# Fitting a helical minibinder to putative tRNA pseudouridine synthase B

This site on putative tRNA pseudouridine synthase B posed a problem of mixed chemistry. Hydrophobic side chains and glycines lay among serines, aspartates and lysines, so a binder had to cover nonpolar surface while accommodating polar groups otherwise satisfied by water.

Target sequence: MEIRSRHHLRNDEVRDLEAALSEGLGVSLDGDTYELVELADSPFDLVLVDGRPDACYYEDDPFLTVRGANEHTPQRGVVTVDTGAISFVSDGADVMRPGIVEADEGIEAGDLVAVAEESHGKVLAIGRAKTDGTEMVGDSGKVIESIHHVGDDLYTFAV

Starting 65-residue minibinder: DDEEEEAYLRHYIPFREGFRELYEEAEEMDDEEIDEELKEIAKKLGLSEDKIYAEKEFLELLRER

The structures and outcomes described here are all computed predictions, and none was measured.

The binder met the target with helices 1 and 3. Each variant was built on and compared with the best design so far, called the reference. Changes always refer to the binder, and their contact partners to the target.

## 1. p.Tyr12Phe and p.Arg16Lys

On helix 1, Tyr12 rested against target Gly84, and Arg16 against Thr83. With both changed, predicted binding fell far below the reference. No reliable docking emerged, so neither the missing hydroxyl nor the missing guanidinium could be blamed.

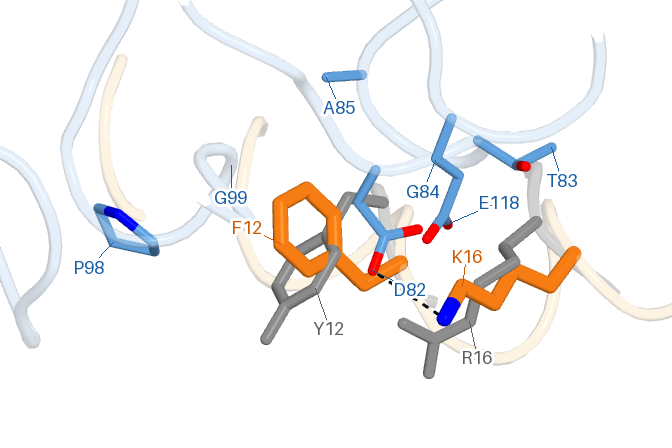
The p.Tyr12Phe and p.Arg16Lys sites, with old side chains gray, new ones orange, and target residues, including Asp82, Thr83 and Gly84, blue. These views use one predicted model apiece and draw its polar contacts as dashes; the description keeps to bonds found in a majority of the models.

## 2. p.Glu4Gln and p.Glu55Arg

Glu4 in helix 1 formed a salt bridge with target Lys142, while Glu55 in helix 3 lay against Ser87. The computed outcome was a steep decline.

Gln4 kept no stable contact, and binder Asp1 also let go of Lys142. Arg55 paired with target Asp91 and hydrogen-bonded to the Ser90 and Gly151 backbones. These new bonds apparently could not make up for the contacts surrendered.

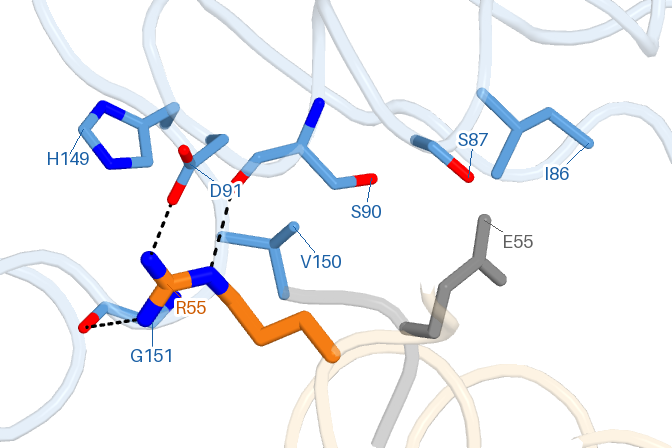
The p.Glu55Arg change near target Ser87, Ser90, Asp91 and Gly151.

## 3. p.Tyr8Ser and p.Asp50Tyr

Tyr8 in helix 1 nestled among target Ala85, Phe88, Met96, Pro98 and Gly99, and Asp50 in helix 3 sat near the like-charged Asp91. With these changes, the binder was predicted to bind far worse, and its placement became uncertain. Serine probably left the nonpolar pocket unfilled, although the bulky Tyr50 could have contributed.

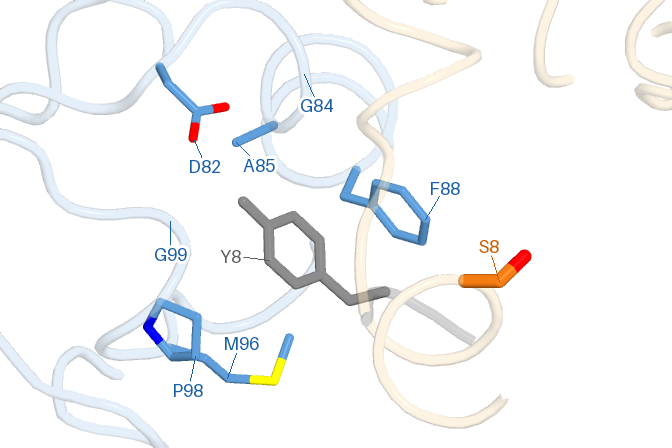
The p.Tyr8Ser change, overlaid on the reference pose, among target Phe88, Met96 and Pro98.

## 4. p.Glu27Phe and p.Ala54Val

Glu27 in helix 1 only grazed target His120, whereas Ala54 in helix 3 sat against Ser90 and Asp91. Enlarging both made the expected binding much weaker. The model offered no convincing complex, so crowding by the branched valine remained a guess.

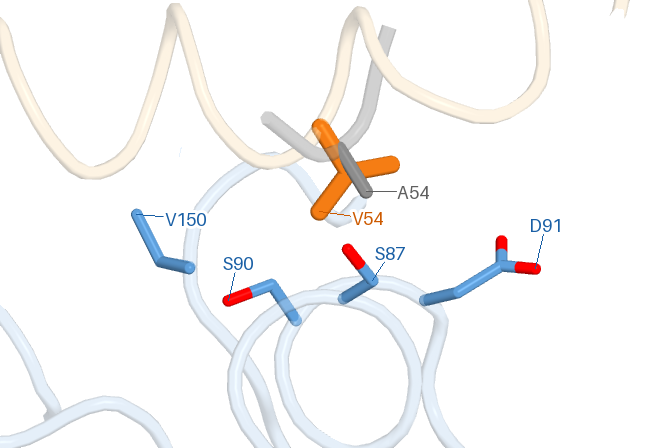
The p.Ala54Val change, overlaid on the reference pose, beside target Ser90 and Asp91.

## 5. p.Phe15Glu and p.Glu57Lys

Phe15 in helix 1 touched target Phe88, and Glu57 in helix 3 touched Gly151. Predicted binding stayed about level, and the reference was retained.

Glu15 hydrogen-bonded to target Ser87, and Lys57 still met Gly151. Elsewhere, binder Tyr8 gained a bond to the Gly99 backbone, while binder Lys51 lost its salt bridge to Asp91. Gains and losses may have cancelled.

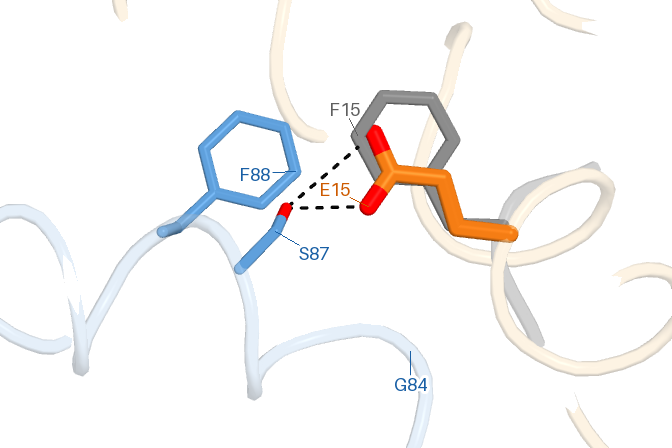
The p.Phe15Glu change facing target Gly84, Ser87 and Phe88.

## 6. p.Glu5Tyr and p.Glu64Asp

Glu5 in helix 1 leaned on target Met96 and hydrogen-bonded to the Gly141 backbone. Glu64, in the binder's tail, brushed Arg67, Lys122 and Tyr155. The modelled result was a large decline, with no dependable binding geometry. Glu5 had the firmer contacts to lose, making its replacement the likelier cause.

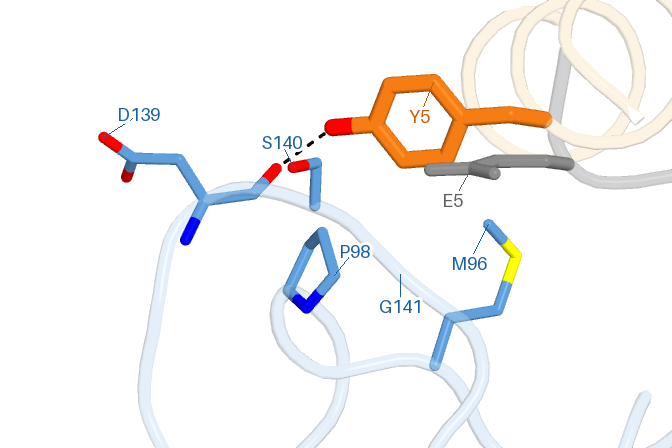
The p.Glu5Tyr change near target Met96, Ser140 and Gly141.

## 7. p.Asp50Ser and p.Glu57Gln

These changes removed two helix 3 carboxylates, one beside target Asp91 and one against Gly151. The binder was predicted to bind better, and this variant became the reference.

Ser50 hydrogen-bonded to Asp91, which binder Lys51 now also pressed against, and Gln57 reached target Val150 as well as Gly151. Trading charge repulsion for a hydrogen bond was a plausible explanation, but neither change was tested alone.

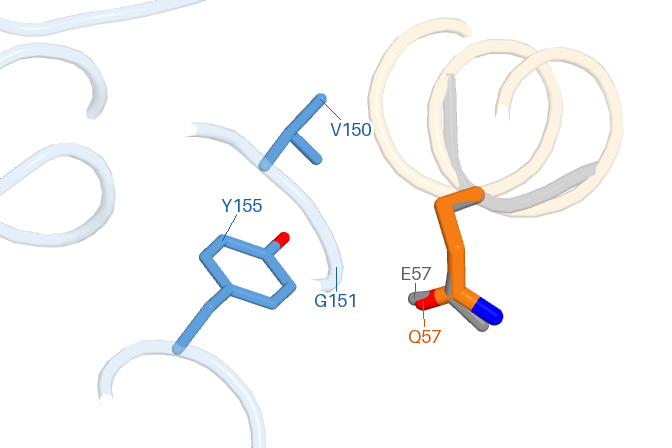
The p.Glu57Gln change beside target Val150, Gly151 and Tyr155.

## 8. p.Arg16Glu and p.Leu47Met

In the new reference, Arg16 formed a salt bridge with target Asp82, while Leu47, in the loop before helix 3, had no consistent partner. Adding these changes greatly weakened predicted binding.

Neither new residue held the target, and binder Phe15 lost contact with Phe88. Placing a negative charge near Asp82 probably did most of the damage.

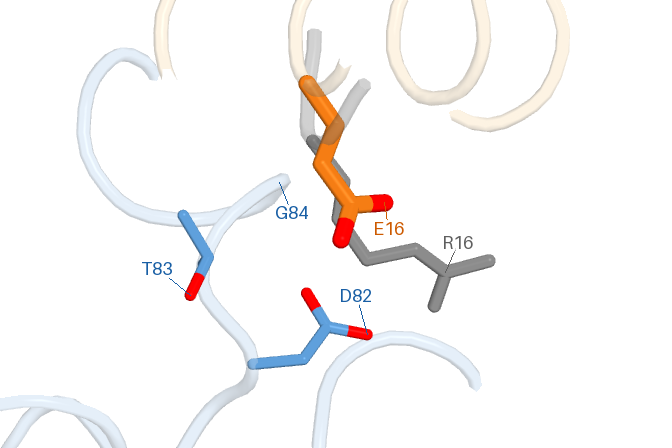
The p.Arg16Glu change opposite target Asp82, Thr83 and Gly84.

## 9. p.Tyr8Phe

The reference's Tyr8 contacted target Ala85, Phe88, Met96 and Gly99. Without its hydroxyl, computed binding went up, and Phe8 joined Ser50 and Gln57 in the reference.

Phe8 kept those contacts and recovered the one with Pro98, while binder Tyr12 settled against Asp82. This largely nonpolar pocket seemed to prefer a ring with no hydroxyl to strip of water.

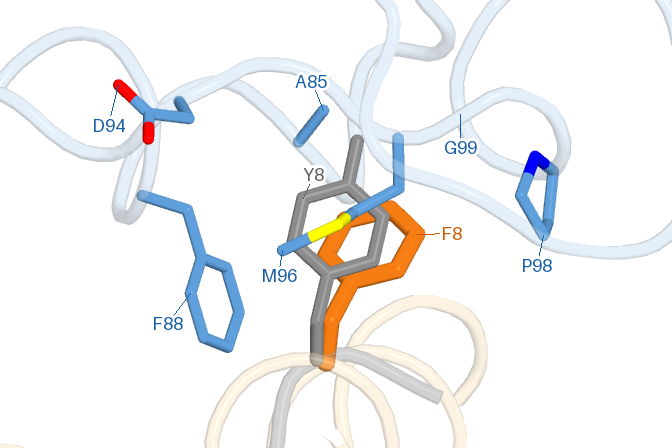
The p.Tyr8Phe change among target Ala85, Phe88, Met96, Pro98 and Gly99.

## 10. p.Leu61Ile

Leu61, late in helix 3, lay against target Asn70 and Lys122. The predicted outcome of substituting its isomer was a sharp decline. No trustworthy arrangement remained to explain this, though branching nearer the backbone may have spoiled the fit.

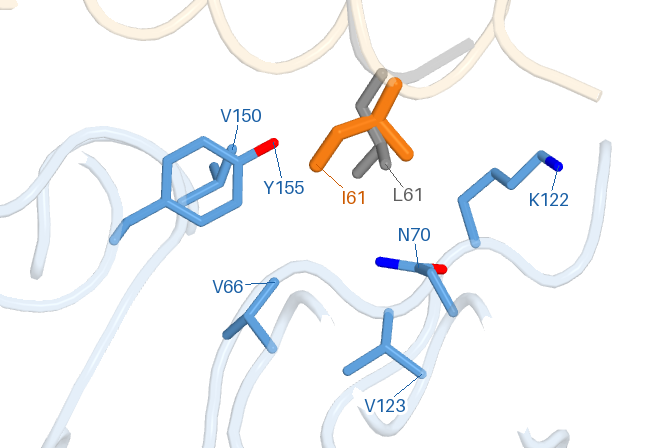
The p.Leu61Ile change near target Asn70, Lys122 and Val150.

## 11. p.Tyr53Ser and p.Glu55Asp

On helix 3, Tyr53 covered target Gly151 and hydrogen-bonded to its backbone, while Glu55 bonded to both the backbone and side chain of Ser87. With both shortened, the binder was expected to bind far worse and could not be placed reliably. Either replacement may have fallen short of its partner.

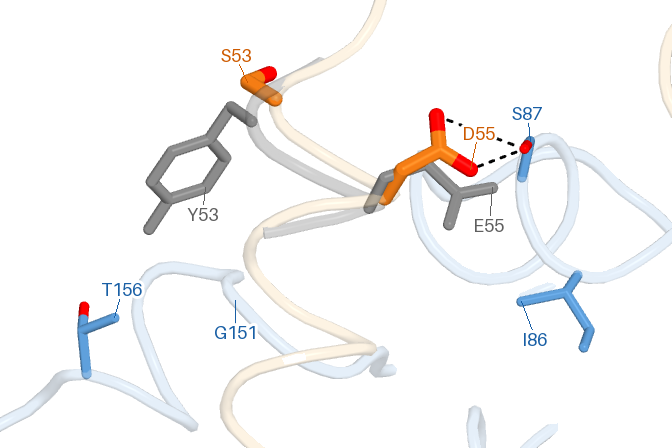
The p.Tyr53Ser and p.Glu55Asp changes with target Ser87 and Gly151.

## 12. p.Phe15Arg and p.Ala54Ser

Phe15 spanned target Gly84, Ser87 and Phe88, and Ala54 abutted Ser90 and Asp91. These polar replacements made modelled binding much weaker.

Arg15 still touched Phe88 and hydrogen-bonded to Ser87, and Ser54 kept alanine's neighbours, but binder Tyr53 lost its bond to Gly151. Helix 3 may have shifted, though the contacts hardly explained so large a loss.

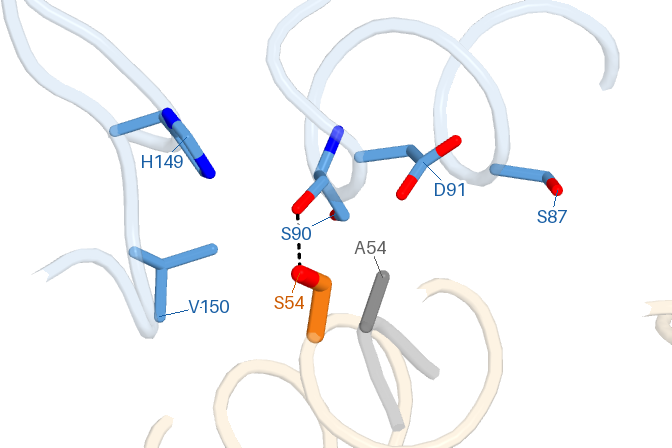
The p.Ala54Ser change beside target Ser90 and Asp91.

## 13. p.Glu4Gln

Glu4 touched target Met96 and paired with Lys142, but also lay near the negative Asp94. Predicted binding was essentially flat, and the change was not kept.

Gln4 merely skimmed Asp94 and Met96, so an attraction and a repulsion probably vanished together. This pointed to p.Glu55Arg as the trouble in variant 2, albeit on a different background.

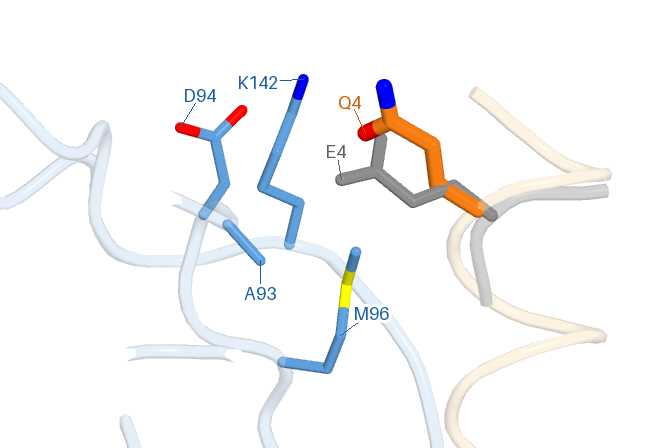
The p.Glu4Gln change near target Asp94, Met96 and Lys142.

## 14. p.Glu55Asp

Glu55, which gripped the backbone and hydroxyl of target Ser87, was now shortened alone. The computed result was a large decline.

Asp55 retained only the side-chain bond, and binder Phe8 lost Pro98 and Gly99, although binder Tyr12 gained a bond to Asp82. Glutamate's extra methylene seemed to help seat the whole binder.

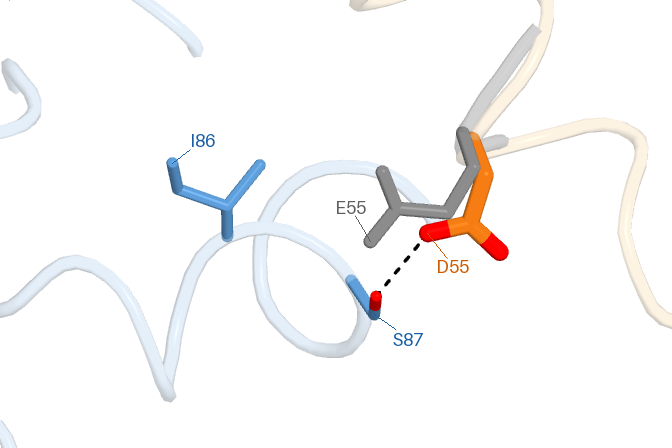
The p.Glu55Asp change beside target Ile86 and Ser87.

## 15. p.Leu47Tyr

From its loop, Leu47 made at most glancing contact with target Ser87. With tyrosine there, the binder was predicted to bind much worse.

Tyr47 pressed against Ser87 and hydrogen-bonded to it, while binder Glu55 lost its bond to that side chain. The newcomer may have displaced a more valuable interaction.

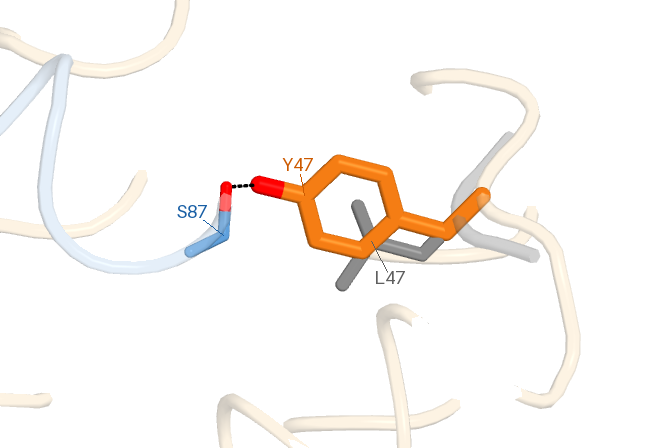
The p.Leu47Tyr change next to target Ser87.

## 16. p.Tyr23Met

Tyr23 in helix 1 lay across target Thr83 and Ile86. Introducing methionine made expected binding far weaker and left no well-defined complex. A flexible chain was presumably a poor substitute for the broad, rigid ring.

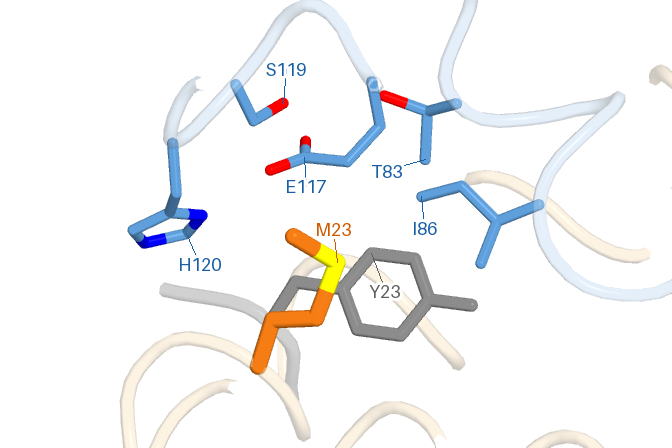
The p.Tyr23Met change near target Thr83 and Ile86.

## 17. p.Arg16Gln and p.Glu27Asp

Arg16 paired with target Asp82, and Glu27 just reached His120. With both changed, predicted binding went down, though less steeply than in the other losses.

Gln16 hydrogen-bonded to Asp82, and Asp27 had no lasting contact. A neutral hydrogen bond may have only partly replaced the salt bridge.

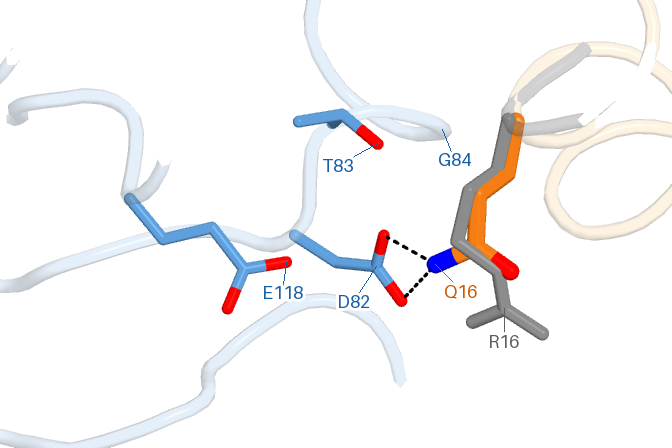
The p.Arg16Gln change opposite target Asp82, Thr83 and Gly84.

## The resulting design and what the target favored

The best design carried p.Tyr8Phe, p.Asp50Ser and p.Glu57Gln. It was predicted to bind far better than the start, through a confidently modelled interface.

Final sequence: DDEEEEAFLRHYIPFREGFRELYEEAEEMDDEEIDEELKEIAKKLGLSESKIYAEKQFLELLRER

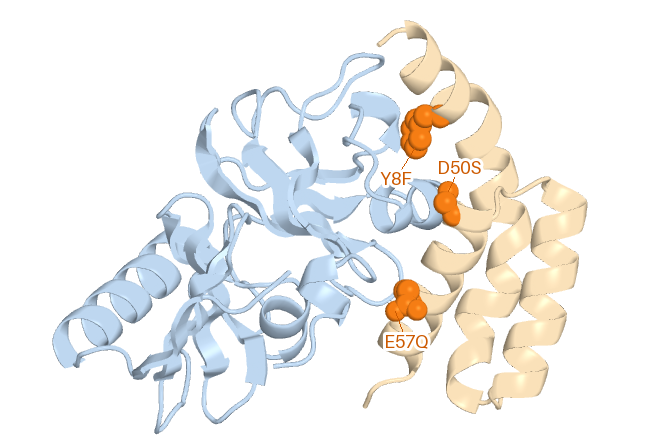
The whole final complex, with the target pale blue, the binder pale orange, and side chains differing from the start as orange spheres.

On binder helix 1, the predictions favored phenylalanine at position 8, in the pocket around target Phe88, Met96 and Pro98, and tyrosine at 23, over Thr83 and Ile86. Paired changes also suggested keeping arginine at 16, opposite target Asp82, and glutamate at 5, by the Gly141 backbone. The charge at position 4 appeared dispensable.

On helix 3, they favored a full-length glutamate at 55 for target Ser87, and leucine at 61 against Asn70 and Lys122. With less certainty, they supported a small neutral hydrogen-bonding residue at 50 beside target Asp91, tyrosine at 53, alanine at 54 and glutamine at 57. Binder Lys51, paired with Asp91, and binder Phe58, against Ile86 and Leu124, also carried the interface but were never varied.

The predictions argued against adding acids near the target's aspartates, competing for its Ser87, and assuming that conservative changes were safe. Even removing a methylene or moving a branch point sharply reduced modelled binding.